# An antibody Fv against a DUF2004 domain

The target is a DUF2004 domain-containing protein from Gammaproteobacteria.

Target sequence: MDLNKKEKALMAIKASSGTGIGECGVDLFIQHHLEELNDSDWVKAIGFKKPTNNQVLESLVFKSCWDEGLAYDFSLPHEITDYVVSVRFDESGGIEEISMEG

Starting Fv: VH: QVQLVQSGAEVKKPGESLKISCKGSGYRANRLLLGWVRQKPGKGLEWVGIIIIFPLYIRYSPSFQGLVTFSADKSSSTAYLQWSSLQASDTAIYYCARLLSSYLYLAIYVWGQGTTVTVSS VL: QSVLTQPPSASGTPGQRVTISCSGGSSNIGSYGVNWYQQLPATAPKLLIYNNNKRPSGVSDRFSGSKSGTSASLAISGLQSVDEADYFCAAYDGSSRELLFGGGTKLTVL

The two are predicted to dock like this:
């Protein structure tokens, strides 16, 4: 795992939020979980209920690195969901893709 | 190696309904970000919109809002494009597209073979 | 209209280098990566270049892309008869929230 890539990946996820492209990734992840998780799930995950979009975004934590170090997955704390926001790097160290994955 | 297989050619009359399909397979099967592109005879490429099969997400190009409907079937990894009432101006090849998305760009990584729709009386 | 501008045609002889331009605006090419598609006669398009200058696996290094400001360029070096096709640029547009295509350039190899 490359810690520099892990930090770059999270920064890219946050930068995509509020953009039209973010609707296919992190904003979809946020909206899906705001619709599907109940108050007790949110308290378990982040410590309070009815979070704002930004509070959910800022709660994302690293889950795993896979695909020979090219993919970095982020999700909600405490295993509340199996969904992730995944960032994939190309061979030159640039970001190739950001996606919501289950 | 993602592959997209589209339903076969259609010959229709104005006013008829139609539903065409796009089934994805291959590696990254858990990524179902798809799009539709129209190409009228002898013309360029036109963006129709985005569909994610699960969780369901749909965004139409403003030019196609109200003219087409997207839907999906999660269990078969299939996306659909449909018309309630076809017009002659809908005559075109319709491509299914697998999208590669990042905060820096949106690209069509894989193209389906196309479904030719001919609407004539 | 929110359409990217390409020359309608281009030509070259075998072995030459040919460039195809693509012009847009600040909300599309100026903000987002440009992609290029090749459409051979009677076939589906295929991706040649993404994010300005990246080649997917299997695309010849004779194809290269670049971007400056709100304009992009596809270059084809060592031109071959099999390169005769339609070429389309594309970019996401943040204002309209859709993928924009250029009108296409028909490349003829003389």
């Amino acid at each position: 795992m490359d810690l520099n890539k892990k930090e770059k990946a999270l920064m890219a996820i946050k930068a995509s939020s509020g953009t039209g492209i973010g609707e296919c990734g992190v904003d979809l992840f946020i909206q899906h979980h705001l619709e599907e998780l109940n108050d007790s799930d949110w308290v378990k995950a982040i410590g309070f209920k009815k979070p704002t979009n930004n509070q959910v975004l800022e709660s994302l934590v690293f889950k795993s690195c896979w695909d020979e170090g090219l993919a970095y997955d982020f999700s909600l704390p405490h295993e509340i969901t199996d969904y992730v926001v995944s960032v994939r790097f190309d061979e030159s160290g640039g970001i190739e893709e950001i996606s919501m994955e289950g | 190696q993602v592959q997209l297989v589209q339903s076969g050619a259609e010959v229709k009359k104005p006013g008829e309904s139609l539903k065409i399909s796009c089934k994805g397979s291959g590696y990254r099967a858990n990524r179902l970000l798809l799009g539709w592109v129209r190409q009228k005879p002898g013309k360029g490429l036109e963006w129709v919109g985005i569909i994610i099969i699960f969780p369901l997400y749909i965004r139409y190009s403003p030019s196609f809002q109200g003219l087409v409907t997207f839907s999906a079937d999660k269990s078969s990894s299939t996306a659909y494009l449909q018309w309630s009432s076809l017009q002659a101006s809908d005559t075109a090849i319709y491509y299914c597209a697998r999208l590669l998305s990042s905060y820096l760009y949106l690209a069509i990584y894989v193209w389906g073979q196309g479904t030719t729709v001919t609407v004539s009386s | 209209q929110s359409v990217l501008t390409q020359p309608p045609s281009a030509s070259g002889t075998p072995g030459q280098r040919v460039t195809i331009s693509c012009s847009g605006g600040s909300s599309n090419i100026g903000s987002y990566g440009v992609n290029w598609y090749q459409q051979l006669p009677a076939t589906a398009p295929k991706l040649l270049i993404y994010n300005n200058n990246k080649r997917p696996s299997g695309v010849s290094d004779r194809f290269s892309g670049s971007k400056s400001g709100t304009s992009a360029s596809l270059a084809i070096s060592g031109l071959q008869s099999v390169d005769e096709a339609d070429y389309f640029c594309a970019a996401y547009d943040g204002s309209s929230r859709e993928l924009l295509f250029g009108g296409g350039t028909k490349l003829t190899v003389l």

All structures and binding outcomes here are computed predictions, and none has been checked by experiment.

## Light-chain tyrosines and CDR-H3

The first design is L:Y50→K + L:Y92→F (H: and L: mark the heavy and light chains, target residues have no prefix, and each chain is numbered sequentially). The framework residue L:Y50 only grazes E96, while L:Y92 in CDR-L3 rests on G20 and I21 of a target loop. When introduced into this binder, the pair severely impairs predicted binding. No reliable bound structure emerges, so the loss cannot be traced to either mutation.

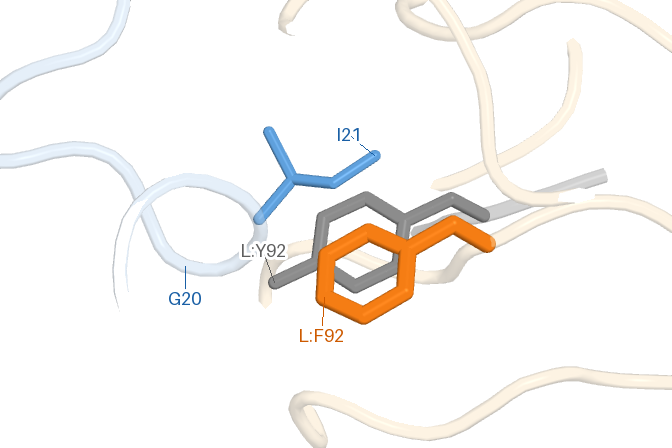
L:Y92→F beside G20 and I21, with the old side chain in gray, the new one in orange and target residues in blue. Only one of the repeated predictions is pictured each time, with dashes for its possible hydrogen bonds; the description keeps to bonds found in a majority of the models.

Next is H:L100→I in CDR-H3, where the leucine lies against E97 on a target strand. With this mutation in place, predicted binding is stronger than for the starting Fv, and it is carried forward. Isoleucine still touches E97, and H:P55 loses a contact with Y83, so the contacts do not explain the gain. Branching at the β-carbon may help this stretch stay extended.

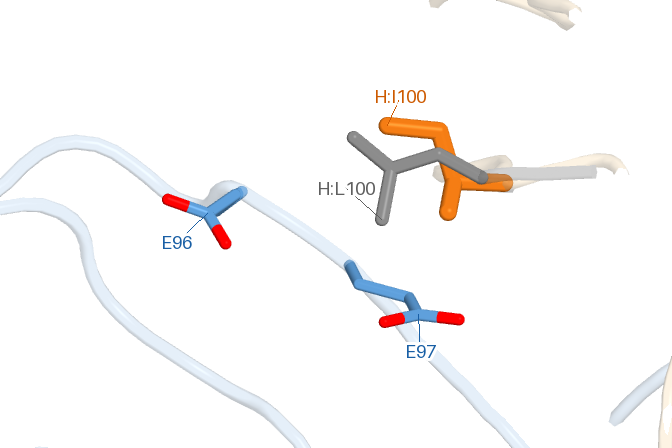
H:L100→I with target residues E96 and E97.

H:Y103→W + H:Y105→H alters two CDR-H3 tyrosines. H:Y103 sits on the helix residues A12, A15 and S16, and H:Y105 hydrogen-bonds to the backbone of E96. With these mutations, the binder is predicted to hold the target far less firmly, and they are dropped. The complex cannot be modelled with confidence. Tryptophan may be too bulky, or histidine too short to reach E96.

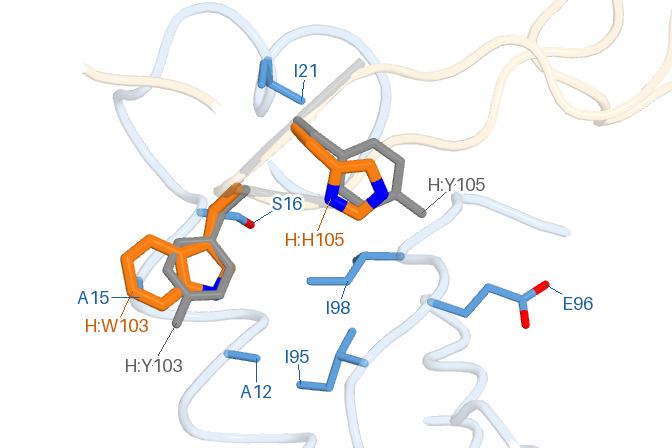
H:Y103→W + H:Y105→H near A12, A15, S16, E96 and I98.

## CDR-H2 and the neighboring loops

In H:I52→V + H:S101→T, the CDR-H2 isoleucine starts out against C24, and the CDR-H3 serine makes a backbone-to-backbone hydrogen bond with I98. Judged against the best design so far, the pair confers improved predicted binding, and both mutations are kept. H:V52 now touches L28, while H:T101 retains the backbone bond and adds contact with I21. Nearby, H:F54 gains contacts with H32 and Y83, and H:P55 with L28. A smaller residue may let CDR-H2 settle closer, and threonine suits strand-like pairing, but their contributions cannot be separated.

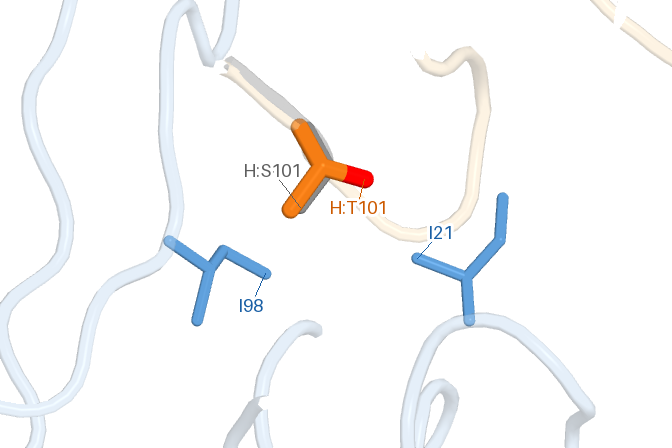
H:S101→T with target residues I21 and I98.

L:Y92→L replaces the ring that covers G20 and I21. All told, this variant is predicted to bind more weakly, and the tyrosine stays. Leucine reaches I21 but loses G20, and new contacts from L:R97 to T19 and E23 do not make up the difference. Tyrosine's flat, hydroxyl-bearing ring probably fits the exposed backbone of this loop better.

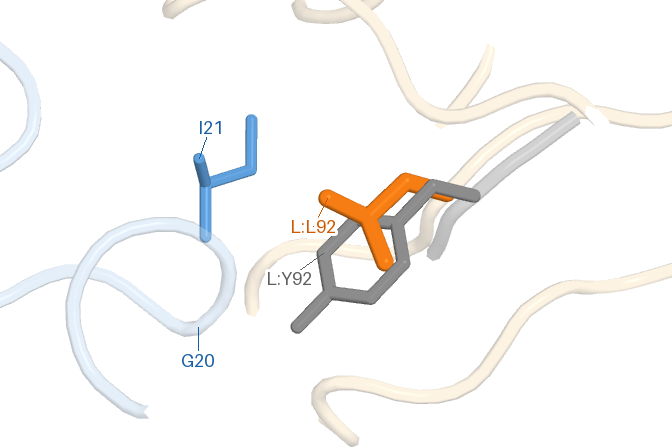
L:Y92→L with target residues G20 and I21.

H:F54→H changes a CDR-H2 ring that leans on H32 and Y83. When introduced into this binder, it has essentially no effect on predicted binding, and the best design so far stands. Histidine gives up H32 but both touches Y83 and hydrogen-bonds to it. The polar bond plausibly offsets the lost packing.

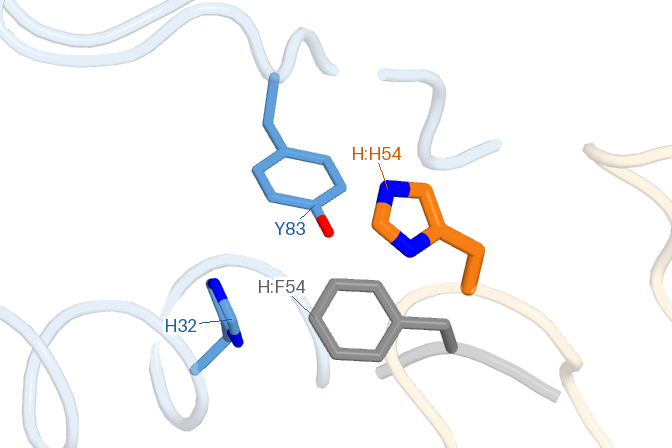
H:F54→H with target residues H32 and Y83.

H:F54→H + H:L104→E makes the same exchange beside H32 and Y83, and also replaces a CDR-H3 leucine that has no persistent target contact. With both in place, predicted binding is stronger than for the best design so far, and both are carried forward. H:H54 again bonds to Y83, and H:R28 picks up G102. Because histidine alone is neutral, the comparison points to H:E104, at least alongside H:H54. The glutamate makes no lasting contact either, so any effect is probably indirect, perhaps on the shape of the loop.

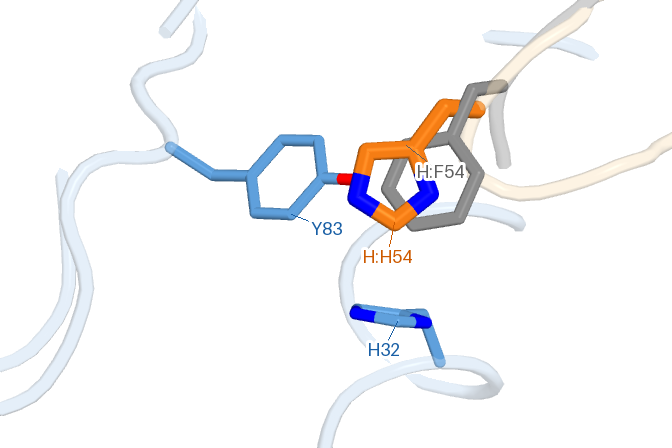
H:F54→H with H32 and Y83, in the design that also carries H:L104→E.

## The tip of CDR-H3

H:S102→N + H:Y103→L changes a serine that touches I95 and a tyrosine that now nestles among S16, I21, G22 and I98. With these mutations, the binder is expected to hold the target about as firmly, and they are not adopted. Asparagine hydrogen-bonds to the backbone of I95 and E96 and touches I98, while leucine contacts only A15 and S16. Better bonding to the strand may balance the smaller footprint at H:103.

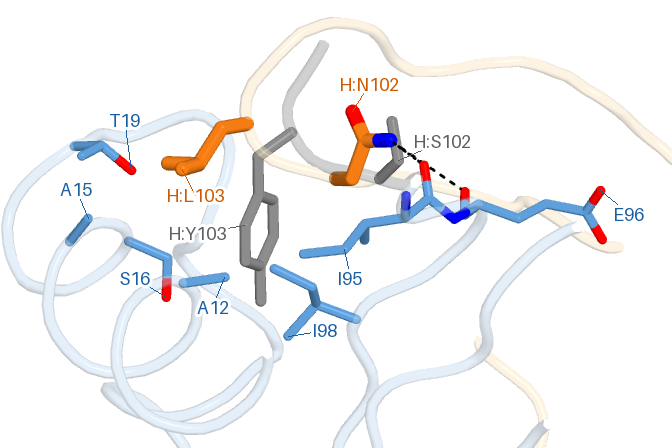
H:S102→N + H:Y103→L near A15, S16, I95, E96 and I98.

H:Y103→F + H:Y105→A removes the hydroxyl from that same nestled ring and cuts back the tyrosine bonded to the E96 backbone. Judged against the best design so far, the pair confers greatly diminished predicted binding and is discarded. Phenylalanine shifts to A12 and S16, and alanine loses the hydrogen bond and only brushes I21. Since H:103 accepts leucine in the previous design, the loss of H:Y105 is the likelier cause, though it is not tested alone.

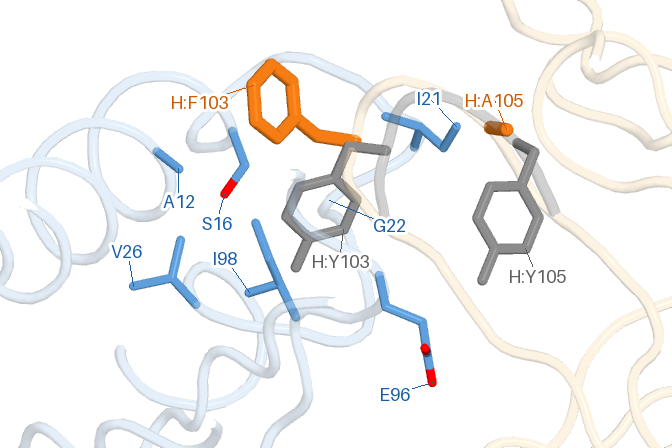
H:Y103→F + H:Y105→A near A12, S16, I21 and E96.

## Where the light chain meets CDR-H3

In H:I100→V + L:Y92→E, the isoleucine lies on E97, and the tyrosine by now both packs against I21 and hydrogen-bonds to its backbone. All told, this variant is predicted to bind much more weakly and is set aside. Valine still touches E97 and glutamate still touches I21, but the hydrogen bond disappears. A carboxylate may be unwelcome near the acidic E23, although the shorter valine could also contribute.

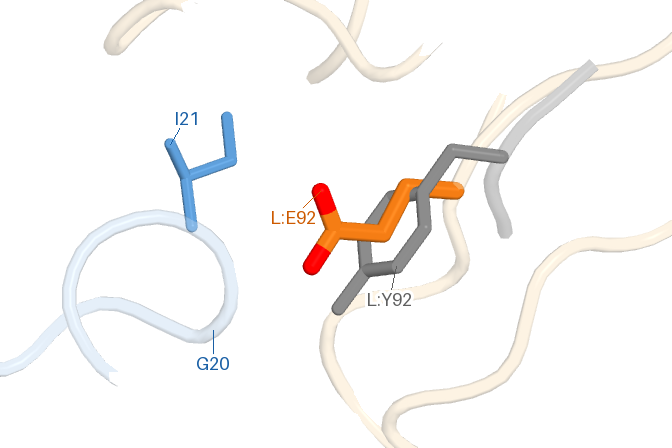
L:Y92→E with target residues G20 and I21.

L:Y92→W puts a larger ring in place of the tyrosine bonded to I21. When introduced into this binder, it impairs predicted binding and is not kept. Tryptophan retains the packing but not the hydrogen bond, and the heavy chain loses contacts with C24, E23 and I95. An aromatic ring alone seems insufficient here; tyrosine's size and hydroxyl probably both matter.

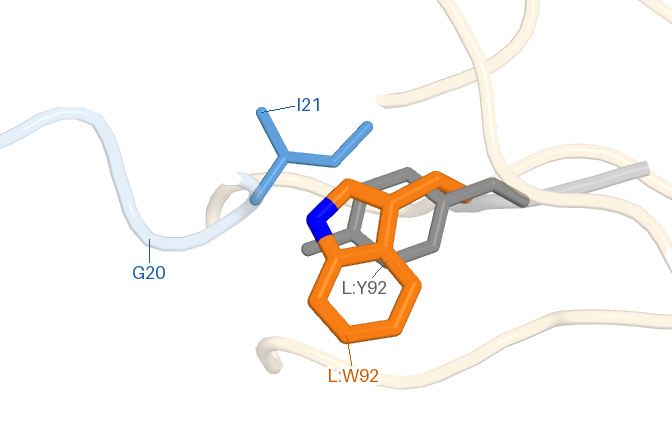
L:Y92→W with target residues G20 and I21.

L:Y50→W enlarges the framework tyrosine that skims E96. With it in place, predicted binding is weaker than for the best design so far, so tyrosine remains. Tryptophan does pack against E96, but H:S102 loses I95, and H:Y103 moves away from I21 toward A12 and A15. The extra bulk may nudge CDR-H3 out of position: a new contact can cost more than it brings.

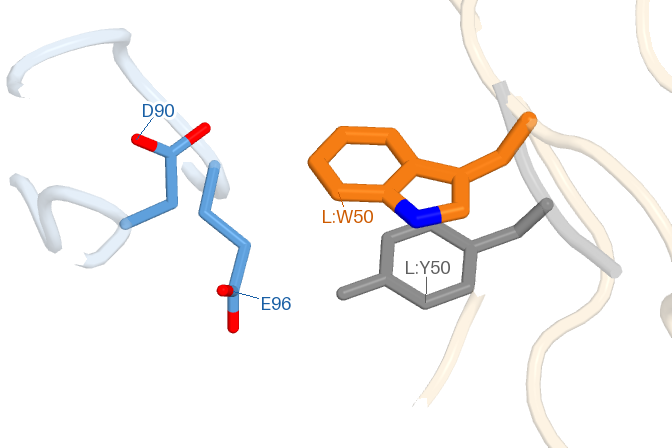
L:Y50→W with target residues D90 and E96.

H:T101→I + L:Y50→F changes the threonine whose backbone pairs with I98, along with the tyrosine at the edge of E96. With these mutations, the binder is predicted to hold the target less firmly, and neither is retained. Isoleucine keeps the backbone bond and reaches C24, while phenylalanine has no consistent contact. Elsewhere, H:R28 leaves G102 and comes close to the like-charged R88, and contacts from H:R31 to Y83 and H:S102 to I95 vanish. Either mutation could be behind this apparent shift.

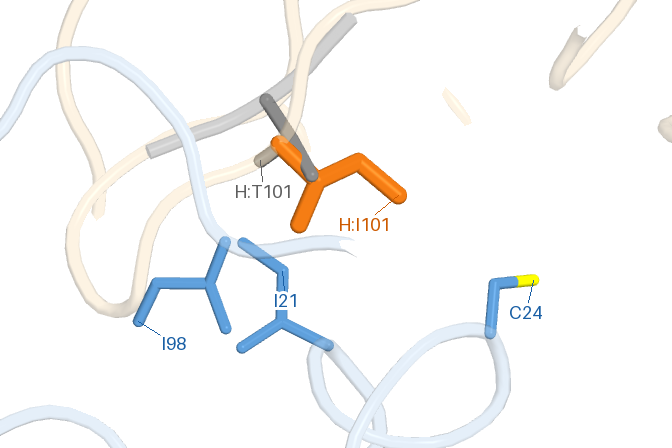
H:T101→I with target residues I21, C24 and I98.

## The loop from G20 to C24

L:R97→F replaces a CDR-L3 arginine that touches G20 and forms a salt bridge with E23. Judged against the best design so far, it confers diminished predicted binding, and the arginine stays. Phenylalanine preserves the G20 contact but cannot pair with a charge, and H:R59 also stops packing against E23. The lost salt bridge is the simplest explanation.

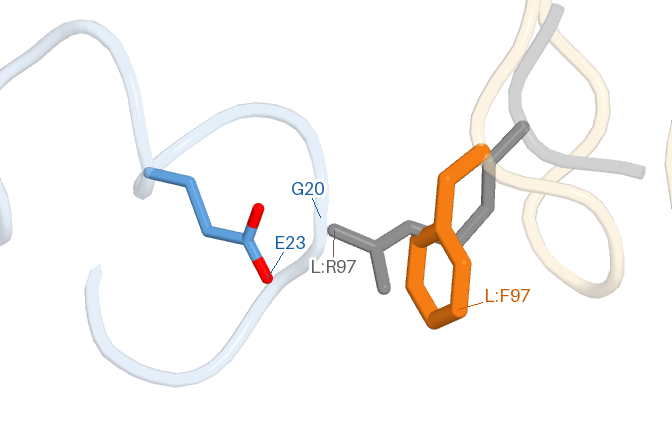
L:R97→F with target residues G20 and E23.

H:V52→E + L:Y92→N alters the valine resting on C24 and L28 and the tyrosine bonded to I21. All told, this variant is predicted to bind far more weakly and is dropped. It yields no trustworthy bound structure. Burying a charge against nonpolar residues is probably costly, and asparagine lacks tyrosine's reach, so either could be responsible.

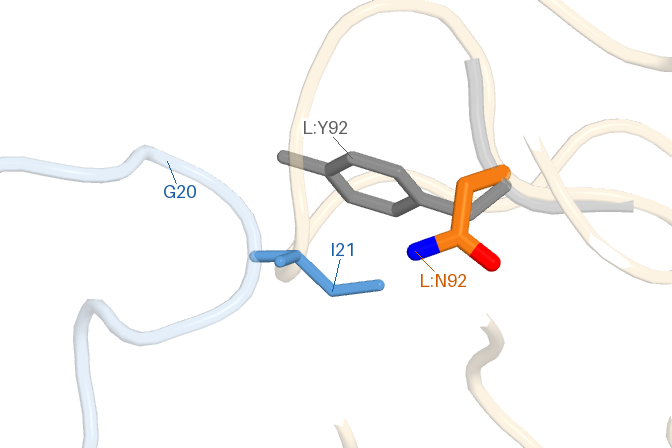
L:Y92→N near G20 and I21, with the variant laid onto the earlier design's pose.

In H:Y57→F + H:Y103→K, the first tyrosine hydrogen-bonds to E23 and lies across E23, C24 and L28, while the second contacts S16, I21, G22 and I98. When introduced into this binder, the pair impairs predicted binding and is not adopted. Phenylalanine keeps the packing but loses the bond to E23. Lysine lies along A12, A15 and S16, and L:Y92 loses its bond to I21. The missing hydrogen bonds are a plausible cause, though neither mutation is isolated.

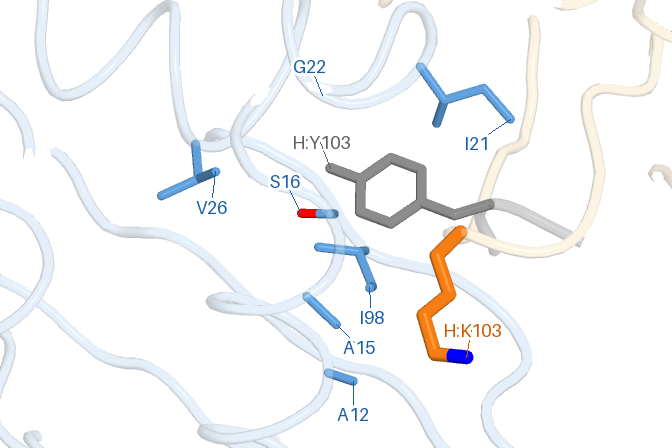
H:Y103→K near A12, A15, S16, I21, G22 and I98.

## What the target asks of a binder

The best design overall carries H:I52→V + H:F54→H + H:L100→I + H:S101→T + H:L104→E, with the light chain unchanged. It has a confidently modelled interface and is predicted to bind far better than the starting Fv.

Final Fv: VH: QVQLVQSGAEVKKPGESLKISCKGSGYRANRLLLGWVRQKPGKGLEWVGIIVIHPLYIRYSPSFQGLVTFSADKSSSTAYLQWSSLQASDTAIYYCARLITSYEYLAIYVWGQGTTVTVSS VL: QSVLTQPPSASGTPGQRVTISCSGGSSNIGSYGVNWYQQLPATAPKLLIYNNNKRPSGVSDRFSGSKSGTSASLAISGLQSVDEADYFCAAYDGSSRELLFGGGTKLTVL

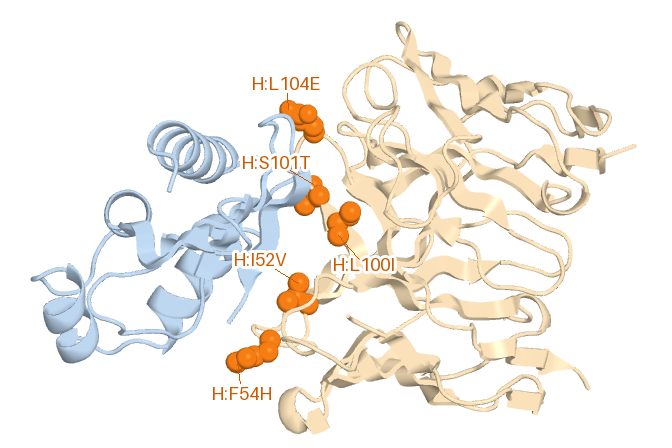
The whole final complex, with the target in pale blue, the binder in pale orange and the side chains that differ from the start as orange spheres.

Along the target strand from I95 to I98, the predictions favor a CDR-H3 that bonds to the backbone. That means isoleucine at H:100, a small residue such as threonine at H:101 pairing with I98, and tyrosine at H:105 reaching E96. Tyrosine suits H:103, although leucine is tolerated alongside H:N102. Glutamate is favored at H:104 without a steady contact.

At the loop from G20 to C24, they favor tyrosine at L:92 for I21, and positive or hydrogen-bonding partners for E23: L:R97, H:R59 and H:Y57. The patch around C24, L28 and Y83 takes compact nonpolar residues such as H:V52 and H:P55, with histidine or phenylalanine at H:54. The model also pairs H:R28, H:R31, H:R98 and L:K54 with the acidic E101, D82, E97 and D90, respectively, though none of these positions is varied.

The predictions argue against replacing L:Y92, removing the charge at L:97 or enlarging L:50. With less certainty, because these changes come only in pairs, they also discourage shortening H:105, placing a charge at H:52 and removing the hydroxyl of H:Y57.